Nanobody mutations at a helical site on a bacterial HEPN domain protein

This site asks a binder to handle two kinds of chemistry side by side: a largely nonpolar patch, where a loop lies against a helix, and a cluster of acidic side chains. The target is a bacterial HEPN domain-containing protein, and the binder is a nanobody. Every structure and every effect on binding described here comes from computation, not experiment.

Target sequence: MRPIDKNLAEWKSSLCGSVDVGGLYSRNAIAHKWKAPFRSLTLREIVAWRTQDLLEQSLLLYDTNHLLGARILLRSAFETVSVLIYINQLTRKVLSGKLDFHEFSEKTSILLLGSRDSSTMHKAINIVTVIEKCDARYPGLKDLYASLSESAHPNYEGTCIGYSVVDRKNYITTFSNRWKALYSKSHIQNIELCTTVFYSEYNEEWPDAFEDLELWITQNDDKLEATK

Starting nanobody: DVQLQESGGGSVQAGGSLTLSCTASGLLIAYLPVGWYRQAPGKERELIATIRVSGRAKYKDSVQGRFIITRDNTGDNTKSTVTLQMNRLKPEDTAVYYCNTERILLGEETWGQGTRVTVSS

Computed backbone of the complex, before any changes:
Amino acid sequence: MRPIDKNLAEWKSSLCGSVDVGGLYSRNAIAHKWKAPFRSLTLREIVAWRTQDLLEQSLLLYDTNHLLGARILLRSAFETVSVLIYINQLTRKVLSGKLDFHEFSEKTSILLLGSRDSSTMHKAINIVTVIEKCDARYPGLKDLYASLSESAHPNYEGTCIGYSVVDRKNYITTFSNRWKALYSKSHIQNIELCTTVFYSEYNEEWPDAFEDLELWITQNDDKLEATK
Amino acid sequence: DVQLQESGGGSVQAGGSLTLSCTASGLLIAYLPVGWYRQAPGKERELIATIRVSGRAKYKDSVQGRFIITRDNTGDNTKSTVTLQMNRLKPEDTAVYYCNTERILLGEETWGQGTRVTVSS
Repeated sequence: MRPIDKNLAEWKSSLCGSVDVGGLYSRNAIAHKWKAPFRSLTLREIVAWRTQDLLEQSLLLYDTNHLLGARILLRSAFETVSVLIYINQLTRKVLSGKLDFHEFSEKTSILLLGSRDSSTMHKAINIVTVIEKCDARYPGLKDLYASLSESAHPNYEGTCIGYSVVDRKNYITTFSNRWKALYSKSHIQNIELCTTVFYSEYNEEWPDAFEDLELWITQNDDKLEATK
Repeated sequence: DVQLQESGGGSVQAGGSLTLSCTASGLLIAYLPVGWYRQAPGKERELIATIRVSGRAKYKDSVQGRFIITRDNTGDNTKSTVTLQMNRLKPEDTAVYYCNTERILLGEETWGQGTRVTVSS
């Protein structure tokens, strides 16, 4: 059994099945009268479920020699983890006074409920931009995402390279599925990178940021009510 | 797969300072938290400082306020450097110092030879 097989199975067995809203109020009644902490917690757990699901399927497609599909799902997994990175970044901006709490709260609502058409999406941050900003923390993430994006789009280079080889001496173009030969060596390592980013943001950054946010809200509740 | 190289040890008088470096090769290690450990003769290896990829640090009480762990990911994307600035060194800081990652979801870790620090009174 590969280490990644064990890691994904353990992740799956640890997935949170429910959130106790009454427990949040008991933990901090002032902080949890505001909806943003609940939305952050909900998004954290949704990211955990969705990322595990995508990585398991990406690995299955890899194991059955479907590298294009495996790469498309891996790209989606990195986009999903970036939502958690984004929540952690926004939380730290609130704590440092660089982002208004009510604006933060609106962003959490949009991320959680974003199937609604709304003219209020003016300040939504592009997930591609978030991944680019994460490169300072996770070096190489930007380049990896760009590579996965080239595979995922039916662009000229991605389609021609993935399915053809030109023999210029004999004036012959040969068509074949080349995705396994191009990308099979790195795929497992890239799944491991995604799990590593998730682990850090889920187990380390989010819990500290959430606790700090609860305290901050308690200390600022009067101002938050006044500016509601 | 994971290669960590410690450097910067040496001999110093009590009250002096030393800077240790931990250089990692490989993209995966750049995504992992790194800890500094030390092992004095006849004692168990102990974790004394950790730094997350975010730059957030934690310290053992015995070194809090004297040691500073920092992380620089701004260089080559295949390389990561973690630094331990040790100030106001005491004879009880004498040990072999190791850097390593936590054993987490992604596999086994191995220890290097470390870098020796000797603090004389």

Numbering runs sequentially along each chain, and all mutations are in the nanobody.

1. The first mutant combines Tyr31 to Val and Pro33 to Tyr in CDR1 with Leu106 to Thr in CDR3. Tyr31 packs against target Tyr138, Pro139, Leu193 and Val197 and hydrogen-bonds to the loop backbone. Pro33 grazes target Glu204, and Leu106 rests on target Glu192. The modelled interface deteriorates sharply, leaving no reliable pose. Losing the tyrosine is a plausible cause, though the mutations cannot be separated here.

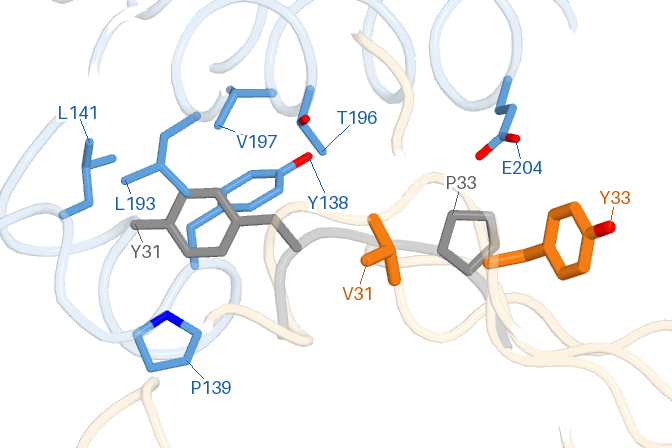
Tyr31 to Val and Pro33 to Tyr, overlaid on the earlier pose near target Tyr138, Pro139 and Glu204, with old side chains gray, new ones orange and target residues blue. Here and below, any dashes link polar atoms that lie close in one sampled model; a bond that most other predictions lack is treated as absent in the text.

2. Tyr31 to Leu alone changes the residue lying between the target's loop and helix. This is predicted to impair binding severely, and again no convincing pose emerges. Hydrophobicity by itself seems insufficient: leucine has neither the ring's reach nor a hydroxyl for the loop backbone.

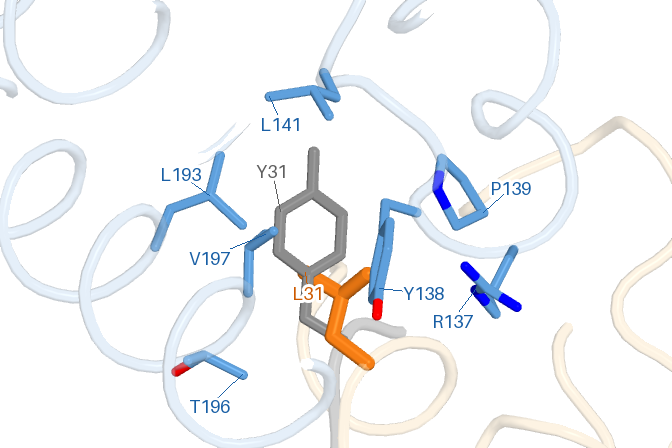
Tyr31 to Leu near target Tyr138, Pro139, Leu193 and Val197.

3. Leu105 to Val and Leu106 to Lys alter CDR3, where the leucines brush target Asn7 and pack on target Glu192, respectively. The modelled interaction gets stronger, and both mutations are kept. Neither new residue holds a steady contact, so the contacts do not explain the gain.

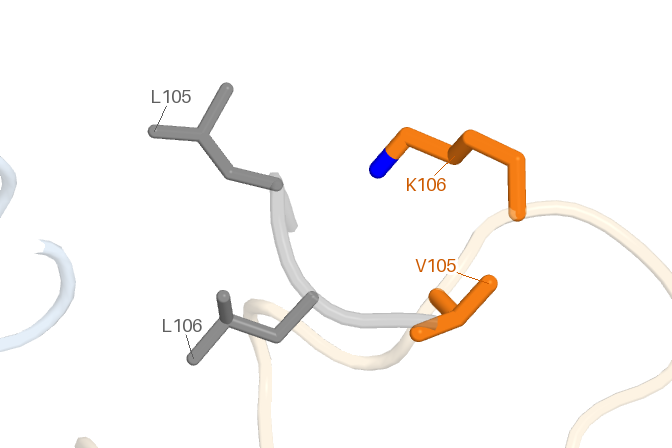
Leu105 to Val and Leu106 to Lys, with the old binder overlaid on the new pose and no target residue close enough to draw.

4. Pro33 to Lys, Glu102 to Phe and Ile104 to Pro replace residues with no persistent target contact in the best design so far. The mutant is expected to be a stronger binder, and all three mutations carry forward. Lys33 forms a salt bridge with target Glu204 and Pro104 packs on target Tyr199, while Phe102 makes no steady contact. Nanobody Arg103 trades target Tyr199 and Ser200 for a salt bridge with Glu192, and Val105 settles against target Ile4 and Asn7. Better charge matching and a reseated CDR3 may both contribute.

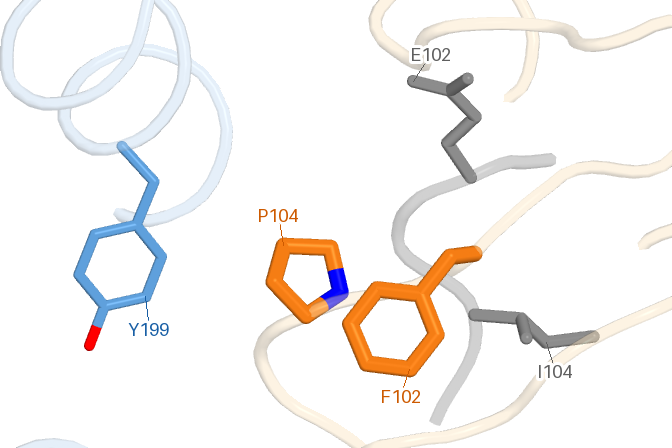
Ile104 to Pro and Glu102 to Phe with target Tyr199, the old binder overlaid on the new pose.

5. Leu28 to Ser changes a CDR1 residue that packs on target Leu193. By the score, the mutant is far inferior. Serine holds no contact, and the nanobody's Lys33, Arg52 and Val105 each lose an interaction, although Pro104 gains a backbone hydrogen bond to target Asn7. The scattered losses suggest a change in how the binder sits.

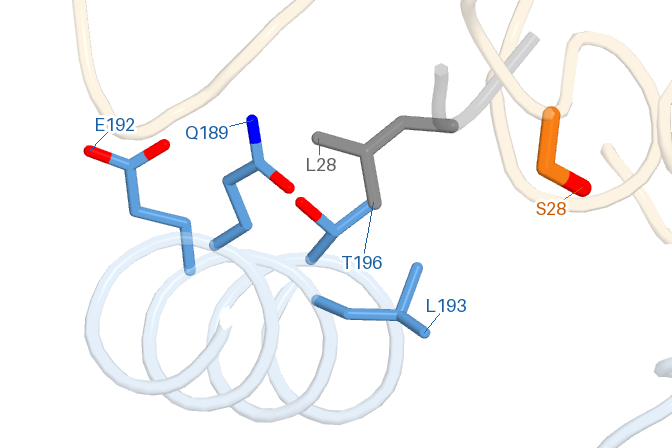
Leu28 to Ser beside target Glu192 and Leu193.

6. Leu28 to Phe, at that same Leu193 contact, comes with Arg52 to Thr in CDR2. Arg52 forms salt bridges with target Glu205 and Asp208, and packs on Glu204 while hydrogen-bonding to its backbone. Predicted binding is essentially unchanged, and neither mutation is kept. Phe28 spreads across target Gln189, Glu192 and Leu193, and Thr52 hydrogen-bonds to Glu205. Either the salt bridges are dispensable or the new contacts offset their loss.

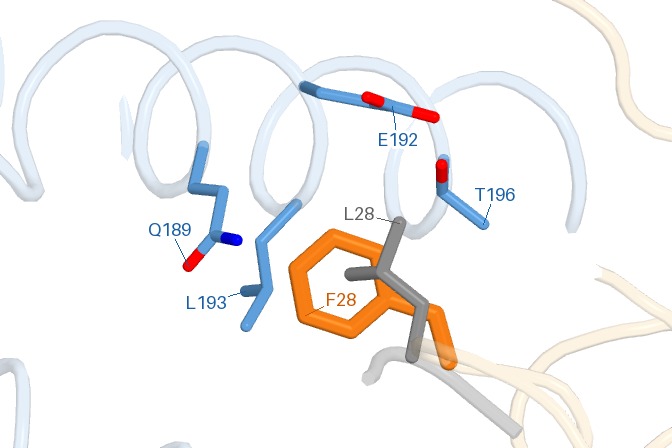
Leu28 to Phe against target Gln189, Glu192 and Leu193.

7. Next come Ser54 to Asp, Pro104 to Val and Val105 to Leu. Ser54 hydrogen-bonds to target Glu205, Pro104 lies on target Tyr199, and Val105 nestles among target Pro3, Ile4, Asn7, Glu192 and Thr195. The modelled interaction gets much weaker, with no dependable pose. Aspartate could repel Glu205, but the CDR3 mutations could equally disturb the fit.

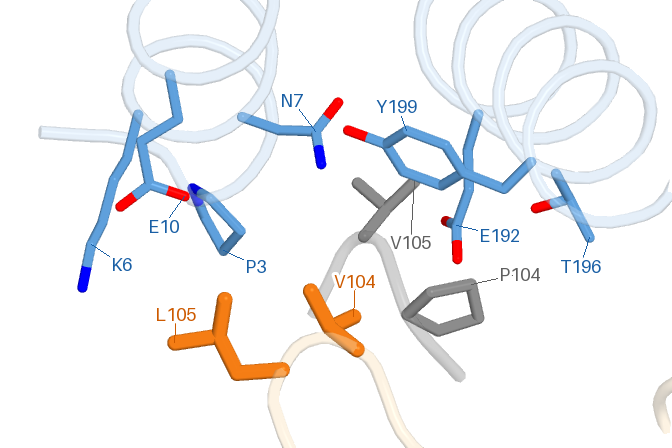
Pro104 to Val and Val105 to Leu, overlaid on the earlier pose near target Pro3, Asn7 and Tyr199.

8. Leu28 to Lys is paired with Lys58 to Leu. Leu28 contacts target Leu193, while Lys58, in CDR2, has no regular partner. The pair is predicted to impair binding greatly. Lys28 only skims Leu193, Leu58 stays unengaged, and the nanobody's Arg52 and Arg103 lose salt bridges to target Glu205 and Glu192. Charge may suit position 28 poorly, though Leu58 could share responsibility.

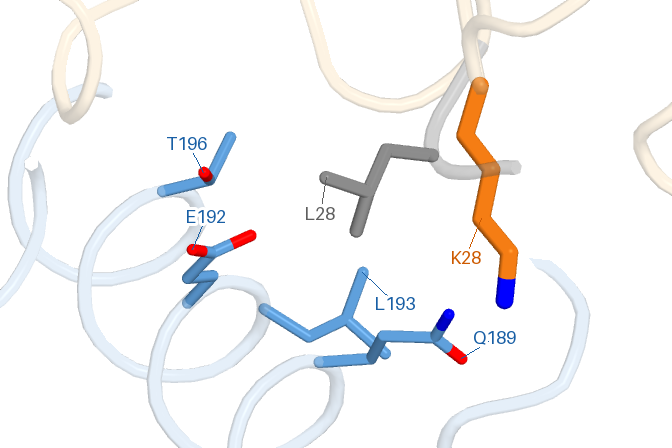
Lys replacing Leu28 near target Glu192 and Leu193.

9. Arg52 to Leu alone replaces the arginine facing target Glu204, Glu205 and Asp208. The modelled interface improves, and this becomes the best design so far. Leu52 packs against those same acidic residues, the backbones of nanobody Val53 and Ser54 now hydrogen-bond to Glu205, and nanobody Ala30 meets target Pro139. Lys33 loses its salt bridge. The shorter side chain probably lets CDR2 sit closer, repaying the lost charge pairs.

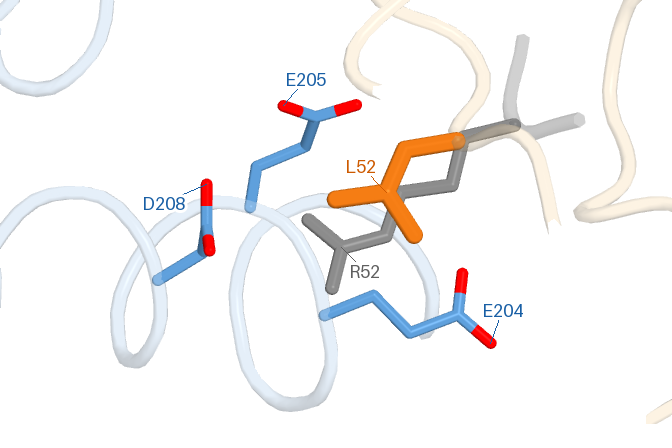
Arg52 to Leu against target Glu204, Glu205 and Asp208.

10. This mutant carries Ala30 to Val, Ser54 to Thr and Lys106 to Leu. Ala30 touches target Pro139, Ser54 hydrogen-bonds to target Glu205 through backbone and side chain, and Lys106 grazes target Pro3. It is expected to be a weaker binder. Val30 and Leu106 pack on the same partners, but Thr54 leaves Glu205 for target Arg137, and Leu52 loses its packing. Added CDR1 contacts apparently cannot compensate for a loosened CDR2.

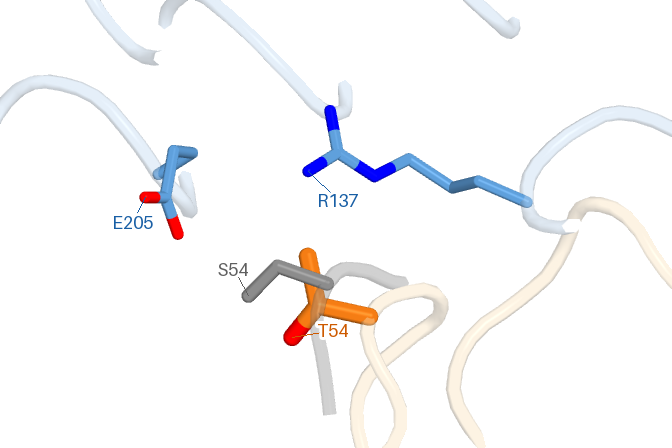
Ser54 to Thr near target Arg137 and Glu205.

11. Tyr31 to Asn, Leu32 to Phe and Val105 to Ile are made together. Tyr31 still bridges the target's loop and helix, Leu32 lightly touches target Thr196, and Val105 packs on target Pro3, Ile4, Glu192 and Thr195. The modelled interface deteriorates badly, and no pose is trustworthy. Asparagine can hydrogen-bond but is probably too short to replace tyrosine; the other mutations may also matter.

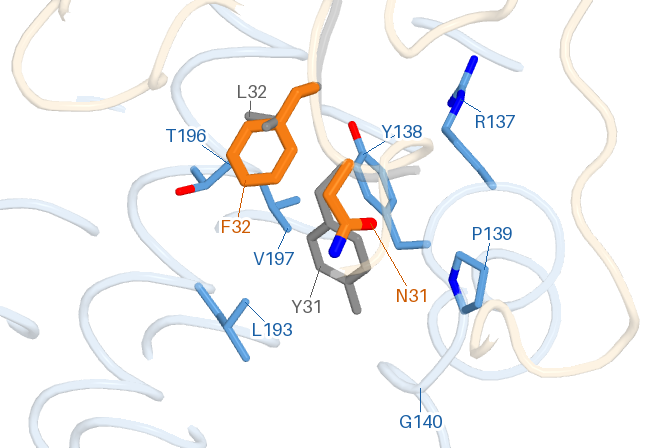
Tyr31 to Asn and Leu32 to Phe, overlaid on the earlier pose near target Tyr138, Pro139 and Thr196.

12. Leu28 to Ser is tried again, now in a design where Leu28 has no steady target contact. The mutant is expected to be a far weaker binder and has no well-defined pose. Direct contacts cannot account for this; the leucine may help shape CDR1 in this background.

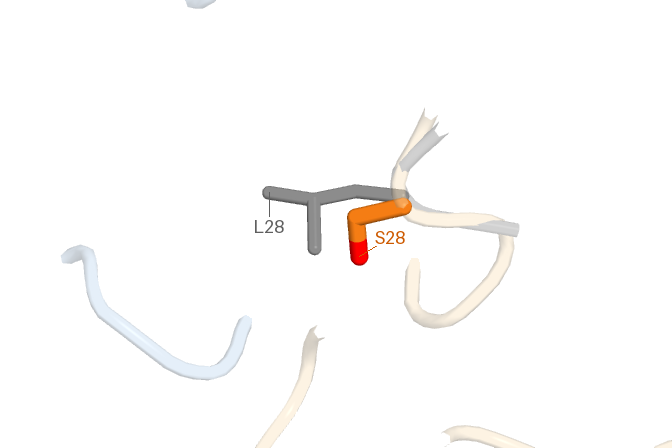
Leu28 to Ser, overlaid on the earlier pose, with no target residue close enough to draw.

13. Tyr31 to His swaps the ring that packs on target Tyr138, Pro139, Leu193 and Val197 and hydrogen-bonds to the loop. The modelled interaction weakens drastically. The pose shifts, and histidine only brushes target Arg137 and Pro139. A smaller, more polar ring seemingly cannot span loop and helix.

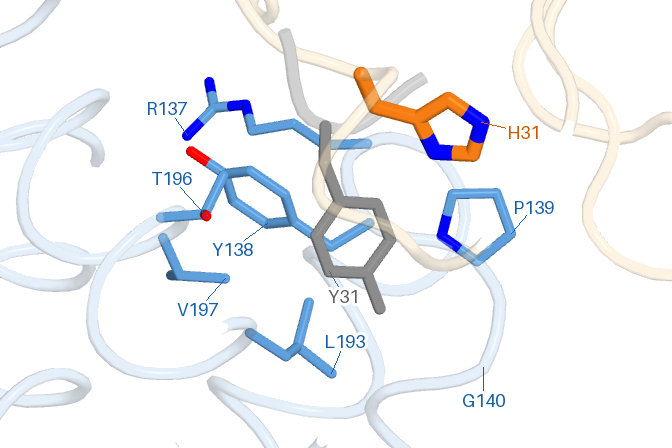
Tyr31 to His near target Arg137, Tyr138 and Pro139.

14. Leu28 to Ser joins Val53 to Pro and Arg103 to Asp. Of the old residues only Val53 engages the target, packing on Arg137 and Tyr138 and hydrogen-bonding to Glu205 through its backbone. The score is about level, so nothing is carried forward. Pro53 keeps the packing but, lacking an amide hydrogen, loses the bond. Nanobody Tyr31, Leu32 and Lys33 gain contacts with target Ser200, Thr196 and Glu204, respectively. Ser28 is tolerated here, so its cost appears to depend on the surrounding sequence.

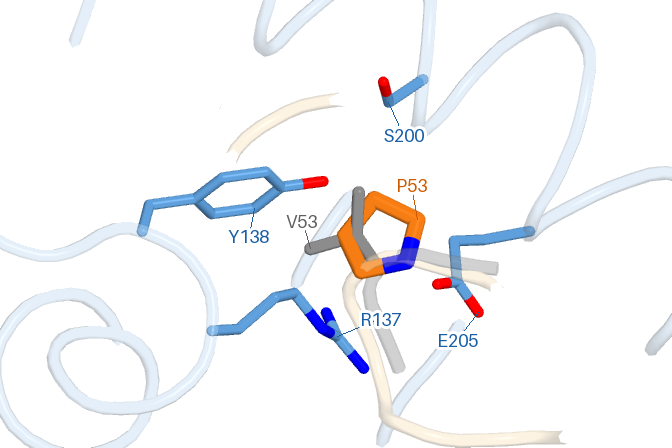
Val53 to Pro with target Arg137, Tyr138 and Glu205.

The best design overall is mutant 9, predicted to bind far better than the start. It carries Pro33 to Lys, Arg52 to Leu, Glu102 to Phe, Ile104 to Pro, Leu105 to Val and Leu106 to Lys, and its modelled interface is confident.

Final nanobody: DVQLQESGGGSVQAGGSLTLSCTASGLLIAYLKVGWYRQAPGKERELIATILVSGRAKYKDSVQGRFIITRDNTGDNTKSTVTLQMNRLKPEDTAVYYCNTFRPVKGEETWGQGTRVTVSS

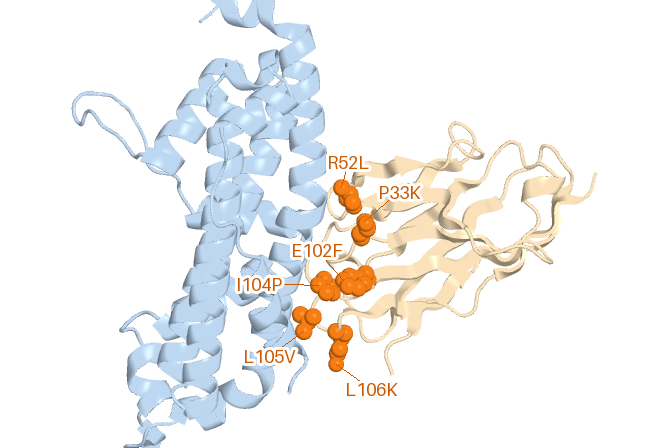
The final complex, with the target pale blue, the binder pale orange and side chains that differ from the start as orange spheres.

The predictions favor, above all, tyrosine at nanobody position 31, packing on target Tyr138, Pro139, Leu193 and Val197 while hydrogen-bonding to the loop backbone. At the acidic cluster they prefer leucine to arginine at 52, with Val53 and Ser54 hydrogen-bonding to target Glu205. Positive charge sits around this contact, with nanobody Lys33 against target Glu204 and nanobody Arg56 and Lys58 pairing with target Asp208. In CDR3, the favored design lays nonpolar Phe102 and Pro104 on target Tyr199 and a compact Val105 by target Pro3 and Ile4, though none was tested alone. The predictions argue against smaller residues at 31 and, with less certainty, against serine or lysine at 28 and aspartate or threonine at 54.